Mutating a minibinder against a Thermofilum thioredoxin domain

The target is a thioredoxin domain-containing protein from Thermofilum, or possibly one domain of it: MRGTERLEEGLSQNGVYVYGAGRWVLSEKIPLDADGFYVVYFSNTMCGACRKFNETWFKLTKELSGATFVVVLCDWFARSCRSETAKRLFEIFDVHVSPTLVFLVRENGKITRMYKHEGTITAEGFLAVFDAFKRALGEK

The starting binder has 92 residues: VRRIRDTLELSDPTDEELADLVAAALAAHGIPVRVVVTPDGRFVPVEEADGSPLSPDRRYRADDDGGSLTVTYDPDADDDEPPEITVRYRYL

This is the structural model for those sequences.
Amino acid sequence: MRGTERLEEGLSQNGVYVYGAGRWVLSEKIPLDADGFYVVYFSNTMCGACRKFNETWFKLTKELSGATFVVVLCDWFARSCRSETAKRLFEIFDVHVSPTLVFLVRENGKITRMYKHEGTITAEGFLAVFDAFKRALGEK
Amino acid sequence: VRRIRDTLELSDPTDEELADLVAAALAAHGIPVRVVVTPDGRFVPVEEADGSPLSPDRRYRADDDGGSLTVTYDPDADDDEPPEITVRYRYL
């Protein structure tokens, strides 16, 4: 029961987290295999810009729907990561800047839409991309 | 020189969808412009996102192969090295 407590401002443990039912839950495996719309936030515990961006991220992900929100947390990219799952995701998406956001859509077992945004982003900028992805999905 | 290179990868997008996503990517970097596709298949900014005329401070270059849109702030801005933002788009 209490092992699912939220990691709101203290995303300190390296790992992959998925938002659901009002909380962030540590995932033992890569959580990107089902069809759907994902927003994946790559973060480092040693990154000051990430700590600043976290406030925006947690606020927006609590308010938004229609996507699966994922946090991938390492100490410093794949080269300094205490989670094999998080390290693997940094490698798969070739992440060398933090914060980095990946917006992606999986349809019929394939990625059909992907945008990687490197660096910090405002809430307004996040919403511009998020809404464009939702429009693309709704137009189908 | 600050160079920001984003990548947009799409399976079978319409031109309208691609223009919308390119515009969103630019907006994400603080360049809120509307993007259209020209008859020859290039993506170009045409106005500010709020509908006002395109700022004279913006400069842009579309790739001849239709593979990217690059937008730069005015080089006379307060920043010693104005950012160059390239949105690359590839078809899956």

The site combines a target strand, running through Thr112 to His117, with a nearby helix bearing Val129, Ala132, Phe133 and Arg135. The binder's first strand pairs with the target strand through backbone hydrogen bonds, while its first helix lies against the target helix. All structures and changes in binding described here come from prediction, not measurement. Each candidate is compared with the parent sequence, meaning the best design so far.

The first candidate changes binder Ser11 to Glu and Ala28 to Gly, and is favored by the calculation. On the binder strand, Glu11 keeps serine's backbone bonds and adds a salt bridge to target Lys110, although it also approaches the like-charged Glu107. On the helix, Ala28 packs against target Ile121 and Gly125, whereas Gly28 forms a backbone hydrogen bond with Thr122, perhaps because losing the methyl group allows a closer approach. Either mutation could supply the gain, and both enter the parent sequence.

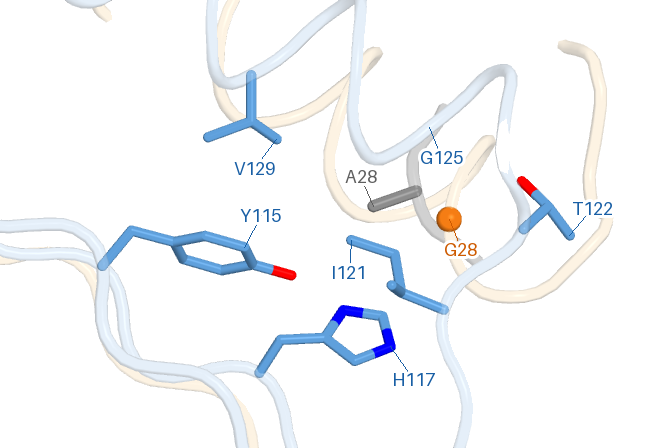
Ala28 to Gly near target Ile121, Thr122 and Gly125, with the old side chain in gray, the new in orange and target residues in blue. These views use one predicted model apiece and draw its polar contacts as dashes; the text goes by what most predictions agree on, which may be fewer bonds.

Mutating Asp12 to Lys and His29 to Thr is strongly disfavored, leaving no reliable model of the complex. In the parent, the loop residue Asp12 only grazes target Arg113, while His29 rests against target His117. Lysine might repel the arginine, and threonine might be too short to replace the ring.

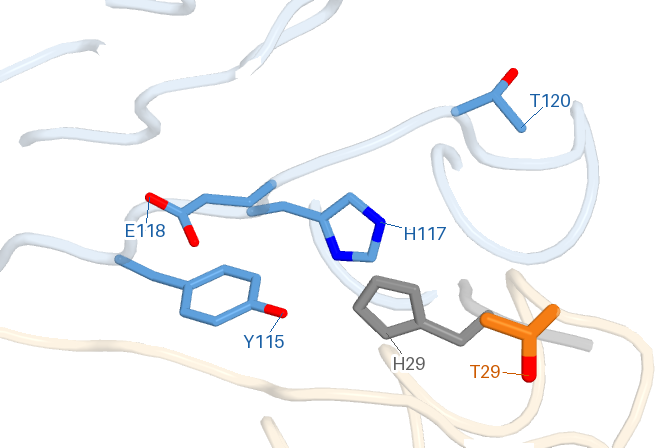
His29 to Thr beside target Tyr115 and His117.

The calculation also strongly disfavors Leu10 to Glu with Leu21 to Phe, and no dependable pose emerges. Leu10 ordinarily lies along target Arg113, and Leu21 sits against the nonpolar Val129, Ala132 and Phe133. A new charge on the strand or extra bulk on the helix could each disturb the fit.

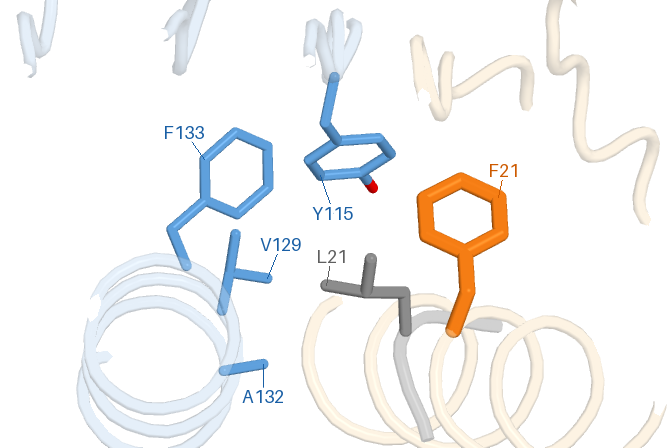
Leu21 to Phe, superimposed on the parent pose, with target Val129, Ala132 and Phe133.

Next come Glu9 to Thr and Ala25 to Met, a strongly disfavored pair. Thr9 keeps the backbone bond to target Met114 but loses glutamate's packing against it. Met25 touches target Tyr115, as alanine does, while binder Asp6 loses its packing on His117 and Thr7 its packing on Met114. The longer methionine may be nudging the partners apart.

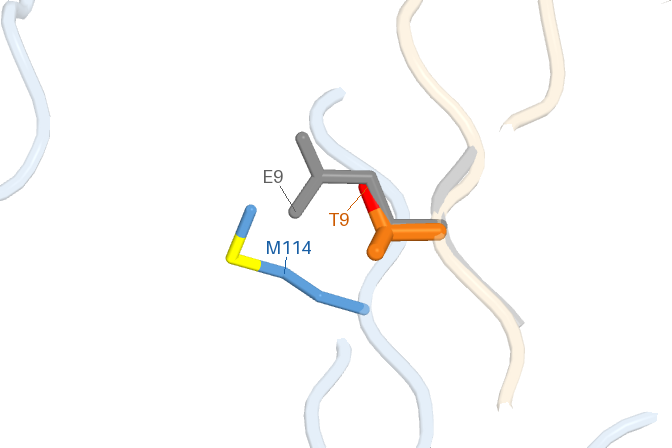
Glu9 to Thr beside target Met114.

With Gly28 to Tyr and His29 to Tyr, the candidate is heavily disfavored and cannot be placed with confidence. In the parent, these residues bond to the backbone of target Thr122 and pack against His117, respectively. Adjacent tyrosines probably demand more room than this end of the binder helix has.

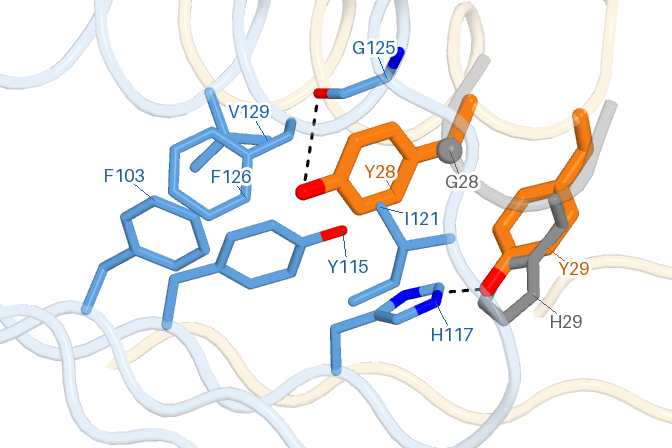
Gly28 to Tyr and His29 to Tyr among target Tyr115, His117, Ile121 and Gly125.

Leu8 to Met together with Glu11 to Pro is disfavored by the calculation. Methionine preserves leucine's contact with target Tyr115. Proline touches Arg113 but gives up the Lys110 salt bridge and the backbone bonds to Thr112 and Arg113. Having no amide hydrogen, proline pairs poorly in a strand, which makes it the likelier cause.

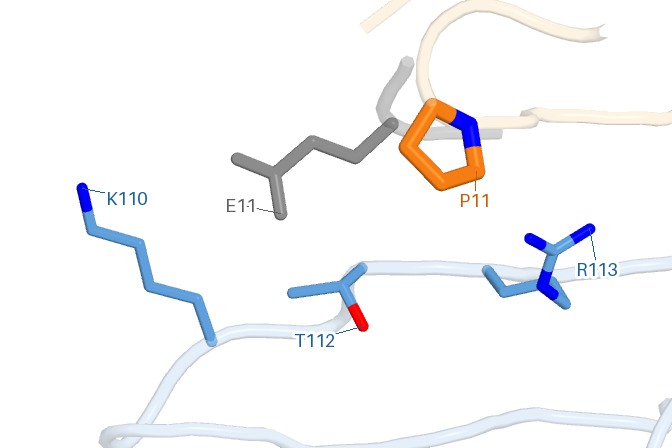
Glu11 to Pro near target Lys110, Thr112 and Arg113.

A candidate carrying Glu9 to Gln and Ala25 to Thr is disfavored. Both new residues retain their predecessors' contacts, with target Met114 and Tyr115 respectively, but binder Asp6 loses its packing on His117 and its bond to the Glu118 backbone. Both enlargements of Ala25 thus accompany a loosening around Asp6, suggesting limited space, though position 9 changes each time too.

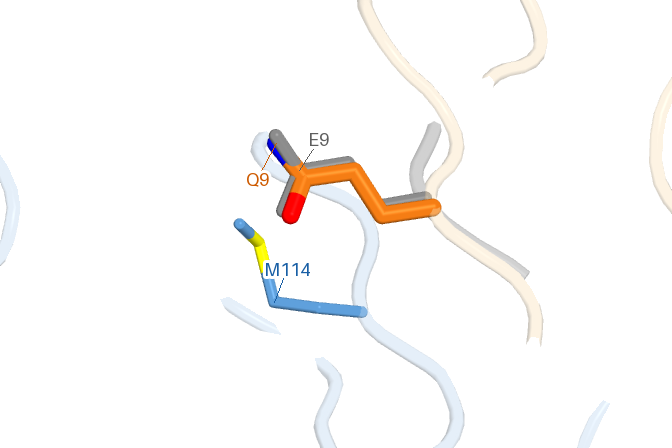
Glu9 to Gln beside target Met114.

Changing Thr7 to Ala and Leu21 to Ser is strongly disfavored, and the binder's placement becomes uncertain. Thr7 normally packs on target Met114 and pairs with the Lys116 backbone. Alanine is a weaker strand former, and a small, polar serine would poorly cover the hydrophobic patch beneath Leu21. Either could matter.

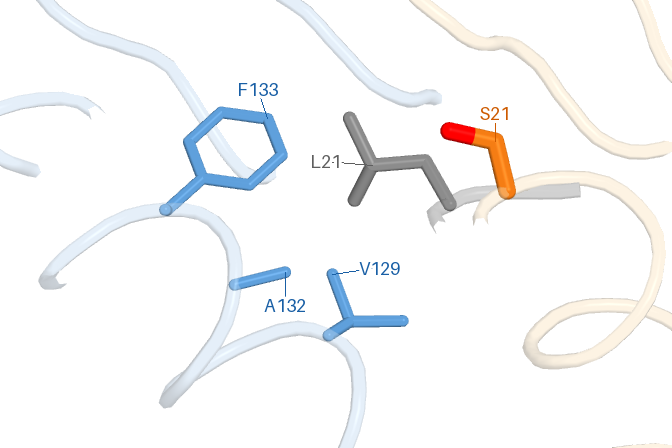
Leu21 to Ser, superimposed on the parent pose, with target Val129, Ala132 and Phe133.

Arg5 to Ala with Gly28 to Arg is heavily disfavored, again without a trustworthy pose. Arg5 bonds to target Glu118 through its backbone, which alanine could in principle also do. Suspicion therefore falls on the long arginine at position 28, where glycine lies against the Thr122 backbone.

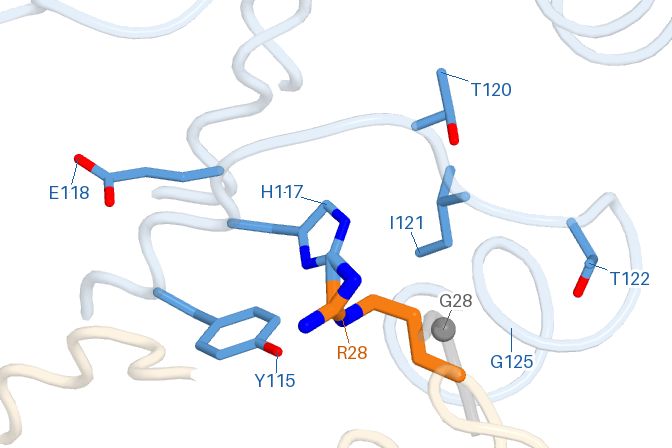
Gly28 to Arg near target Thr120, Ile121, Thr122 and Gly125.

The calculation is essentially indifferent to Leu10 to Thr with Glu11 to Gln, so the parent sequence stays. Thr10 still packs on target Arg113. Gln11 keeps the backbone bonds and replaces the Lys110 salt bridge with a hydrogen bond, while shedding the like-charge encounter with Glu107. A charge at position 11 appears dispensable. Binder residues 27 and 28 also lose their bonds to Thr122 without a net penalty.

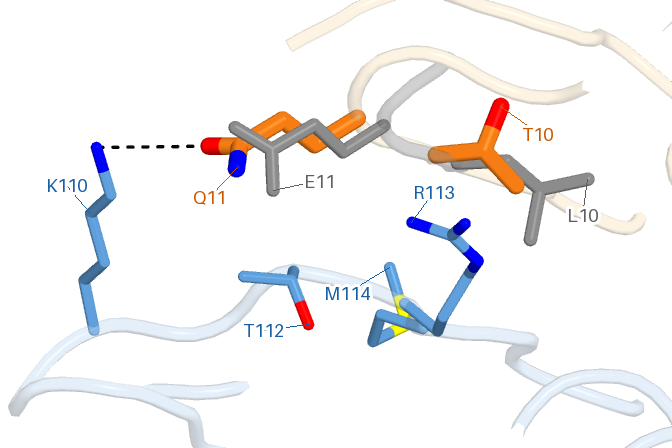
Glu11 to Gln and Leu10 to Thr along target Lys110, Thr112, Arg113 and Met114.

Mutating Glu17 to Gln and His29 to Gly is strongly disfavored and yields no convincing complex. Glutamine lacks the charge for Glu17's salt bridge with target Arg113, and glycine has no side chain to lay against His117. Every replacement of His29 has now accompanied an uncertain pose, though always alongside another mutation.

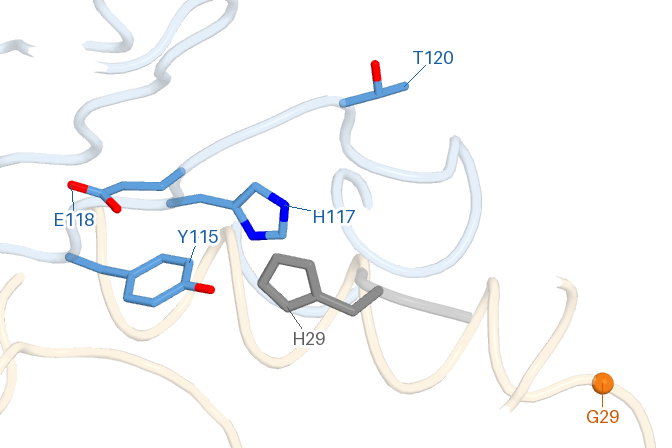
His29 to Gly, superimposed on the parent pose, near target Tyr115 and His117.

Asp20 to Glu and Ala27 to His, both on the binder helix, are together favored by the calculation. Asp20 scarcely reaches target Arg135 in the parent, but glutamate, one methylene longer, forms a salt bridge with it and packs on Ala132. His27 retains alanine's backbone bond to Thr122 and adds packing against Glu124 and Gly125. Both plausibly help by reaching more of the target helix, and both are carried forward.

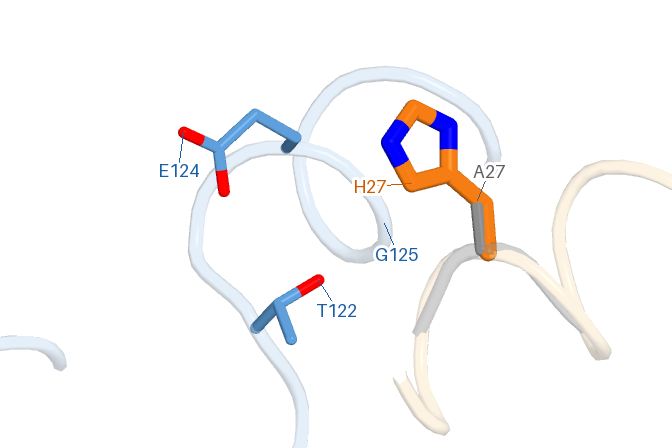
Ala27 to His beside target Thr122, Glu124 and Gly125.

The combination of Glu9 to Leu and Leu21 to Phe is disfavored. Leu9 makes the same contacts with target Met114 as glutamate. Phe21 stays on Ala132 and Phe133 but trades Val129 for Ala136, while binder Ala24 leaves Ala128 and His27 loses its bond to Thr122. The larger ring seems to shift the binder helix.

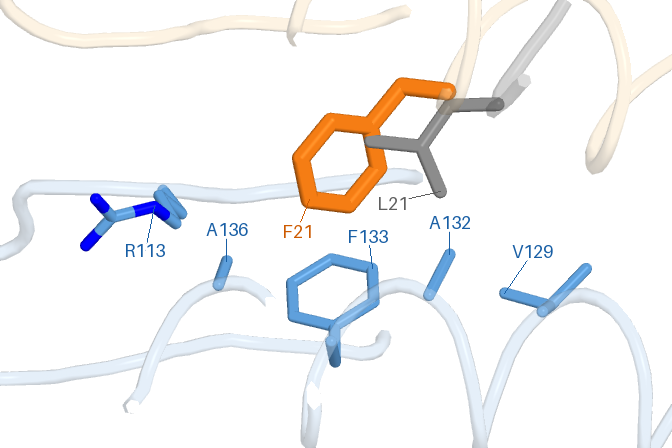
Leu21 to Phe among target Val129, Ala132, Phe133 and Ala136.

When Glu9 to Leu is paired with Tyr91 to Arg, the calculation favors the candidate, and it becomes the parent sequence. Leu9 keeps the backbone bond and packing with target Met114, whose nonpolar side chain may suit leucine. Neither residue at position 91 contacts the target consistently. Binder Arg5 gains a backbone bond to Glu118 and Thr7 loses its packing on Met114, but the contacts do not clearly explain the gain. The result does point to Phe21 as the liability in the preceding candidate.

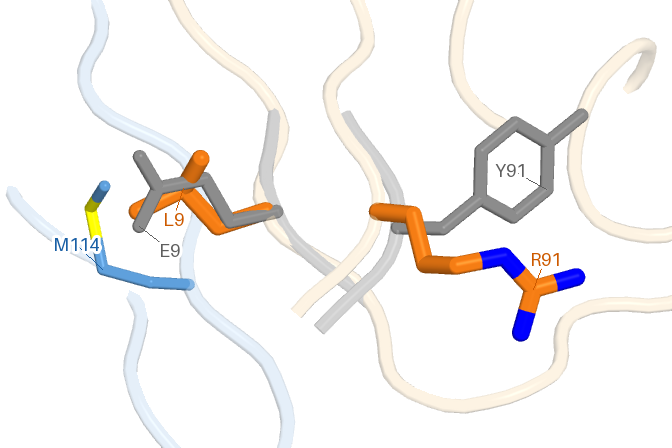
Glu9 to Leu and Tyr91 to Arg, with target Met114.

Leu21 to Phe with Leu92 to Ala is disfavored. Phe21 again exchanges target Val129 for Ala136, with the same losses at binder Ala24 and His27. The terminal alanine also gives up leucine's packing on Thr112. The repeated rearrangement supports the inference that phenylalanine fits this patch less well than leucine.

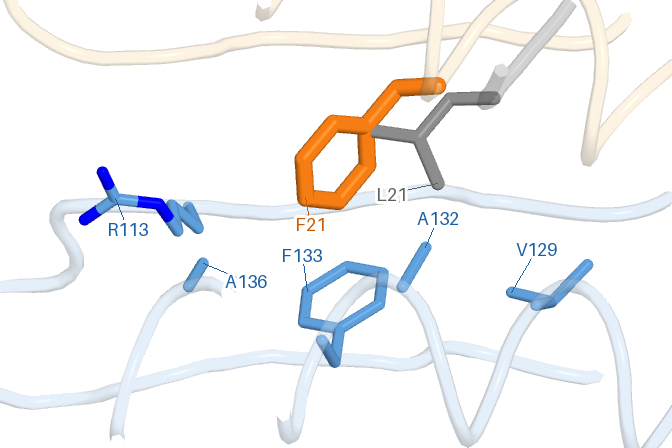
Leu21 to Phe near target Arg113, Val129, Ala132, Phe133 and Ala136.

The calculation strongly disfavors Asp6 to Leu with Glu17 to Gln. Asp6 hydrogen bonds to target Tyr115, His117 and the Glu118 backbone, whereas leucine, with no polar side-chain atoms, merely packs on Tyr115. Gln17 only brushes Arg113 and Glu139, and the salt bridge is gone. Binder Ile4 and Arg5 also lose contact with Glu118. Polar anchors on both strand and helix disappear together, so the penalty cannot be divided between them.

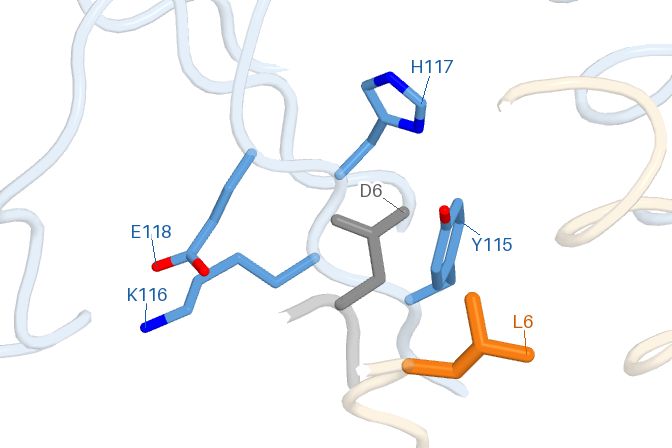
Asp6 to Leu beside target Tyr115, Lys116, His117 and Glu118.

The best design overall carries Glu9 to Leu, Ser11 to Glu, Asp20 to Glu, Ala27 to His, Ala28 to Gly and Tyr91 to Arg. It is strongly favored over the starting binder, and its interface is predicted with confidence.

Its sequence is: VRRIRDTLLLEDPTDEELAELVAAALHGHGIPVRVVVTPDGRFVPVEEADGSPLSPDRRYRADDDGGSLTVTYDPDADDDEPPEITVRYRRL

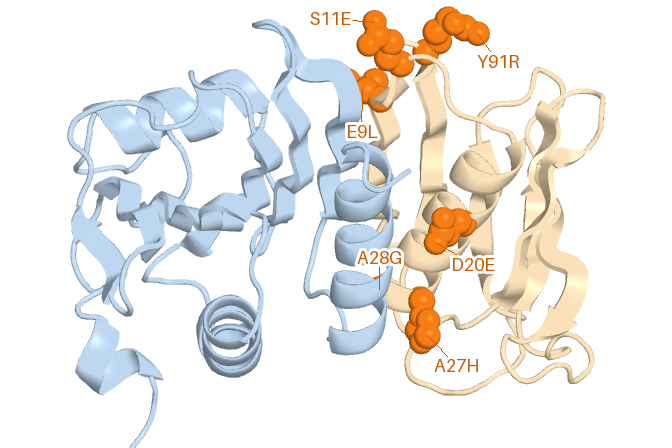
The final complex, with the target in pale blue, the binder in pale orange and side chains that differ from the start as orange spheres.

Because the mutations come in pairs, preferences at single positions remain inferences. Along the target strand, the predictions favor unbroken backbone pairing from binder positions 7, 9 and 11 to Lys116, Met114 and Thr112. They favor Asp6 as a hydrogen-bonding partner for Tyr115 and His117, and probably leucine at position 9 beside Met114. Position 11 accepts glutamate or glutamine facing Lys110, but proline is best avoided.

On the binder helix, the predictions favor glutamates at positions 17 and 20 to meet target Arg113 and Arg135, and leucine at 21 to cover Val129, Ala132 and Phe133. They favor a small residue at 25 against Tyr115, glycine at 28 beside Thr122, and histidines at 27 and 29 against Glu124 and His117. The changes to avoid are added bulk at 21, 25 or 28, a small polar residue at 21, replacement of His29, and loss of the acidic side chains at 6 and 17.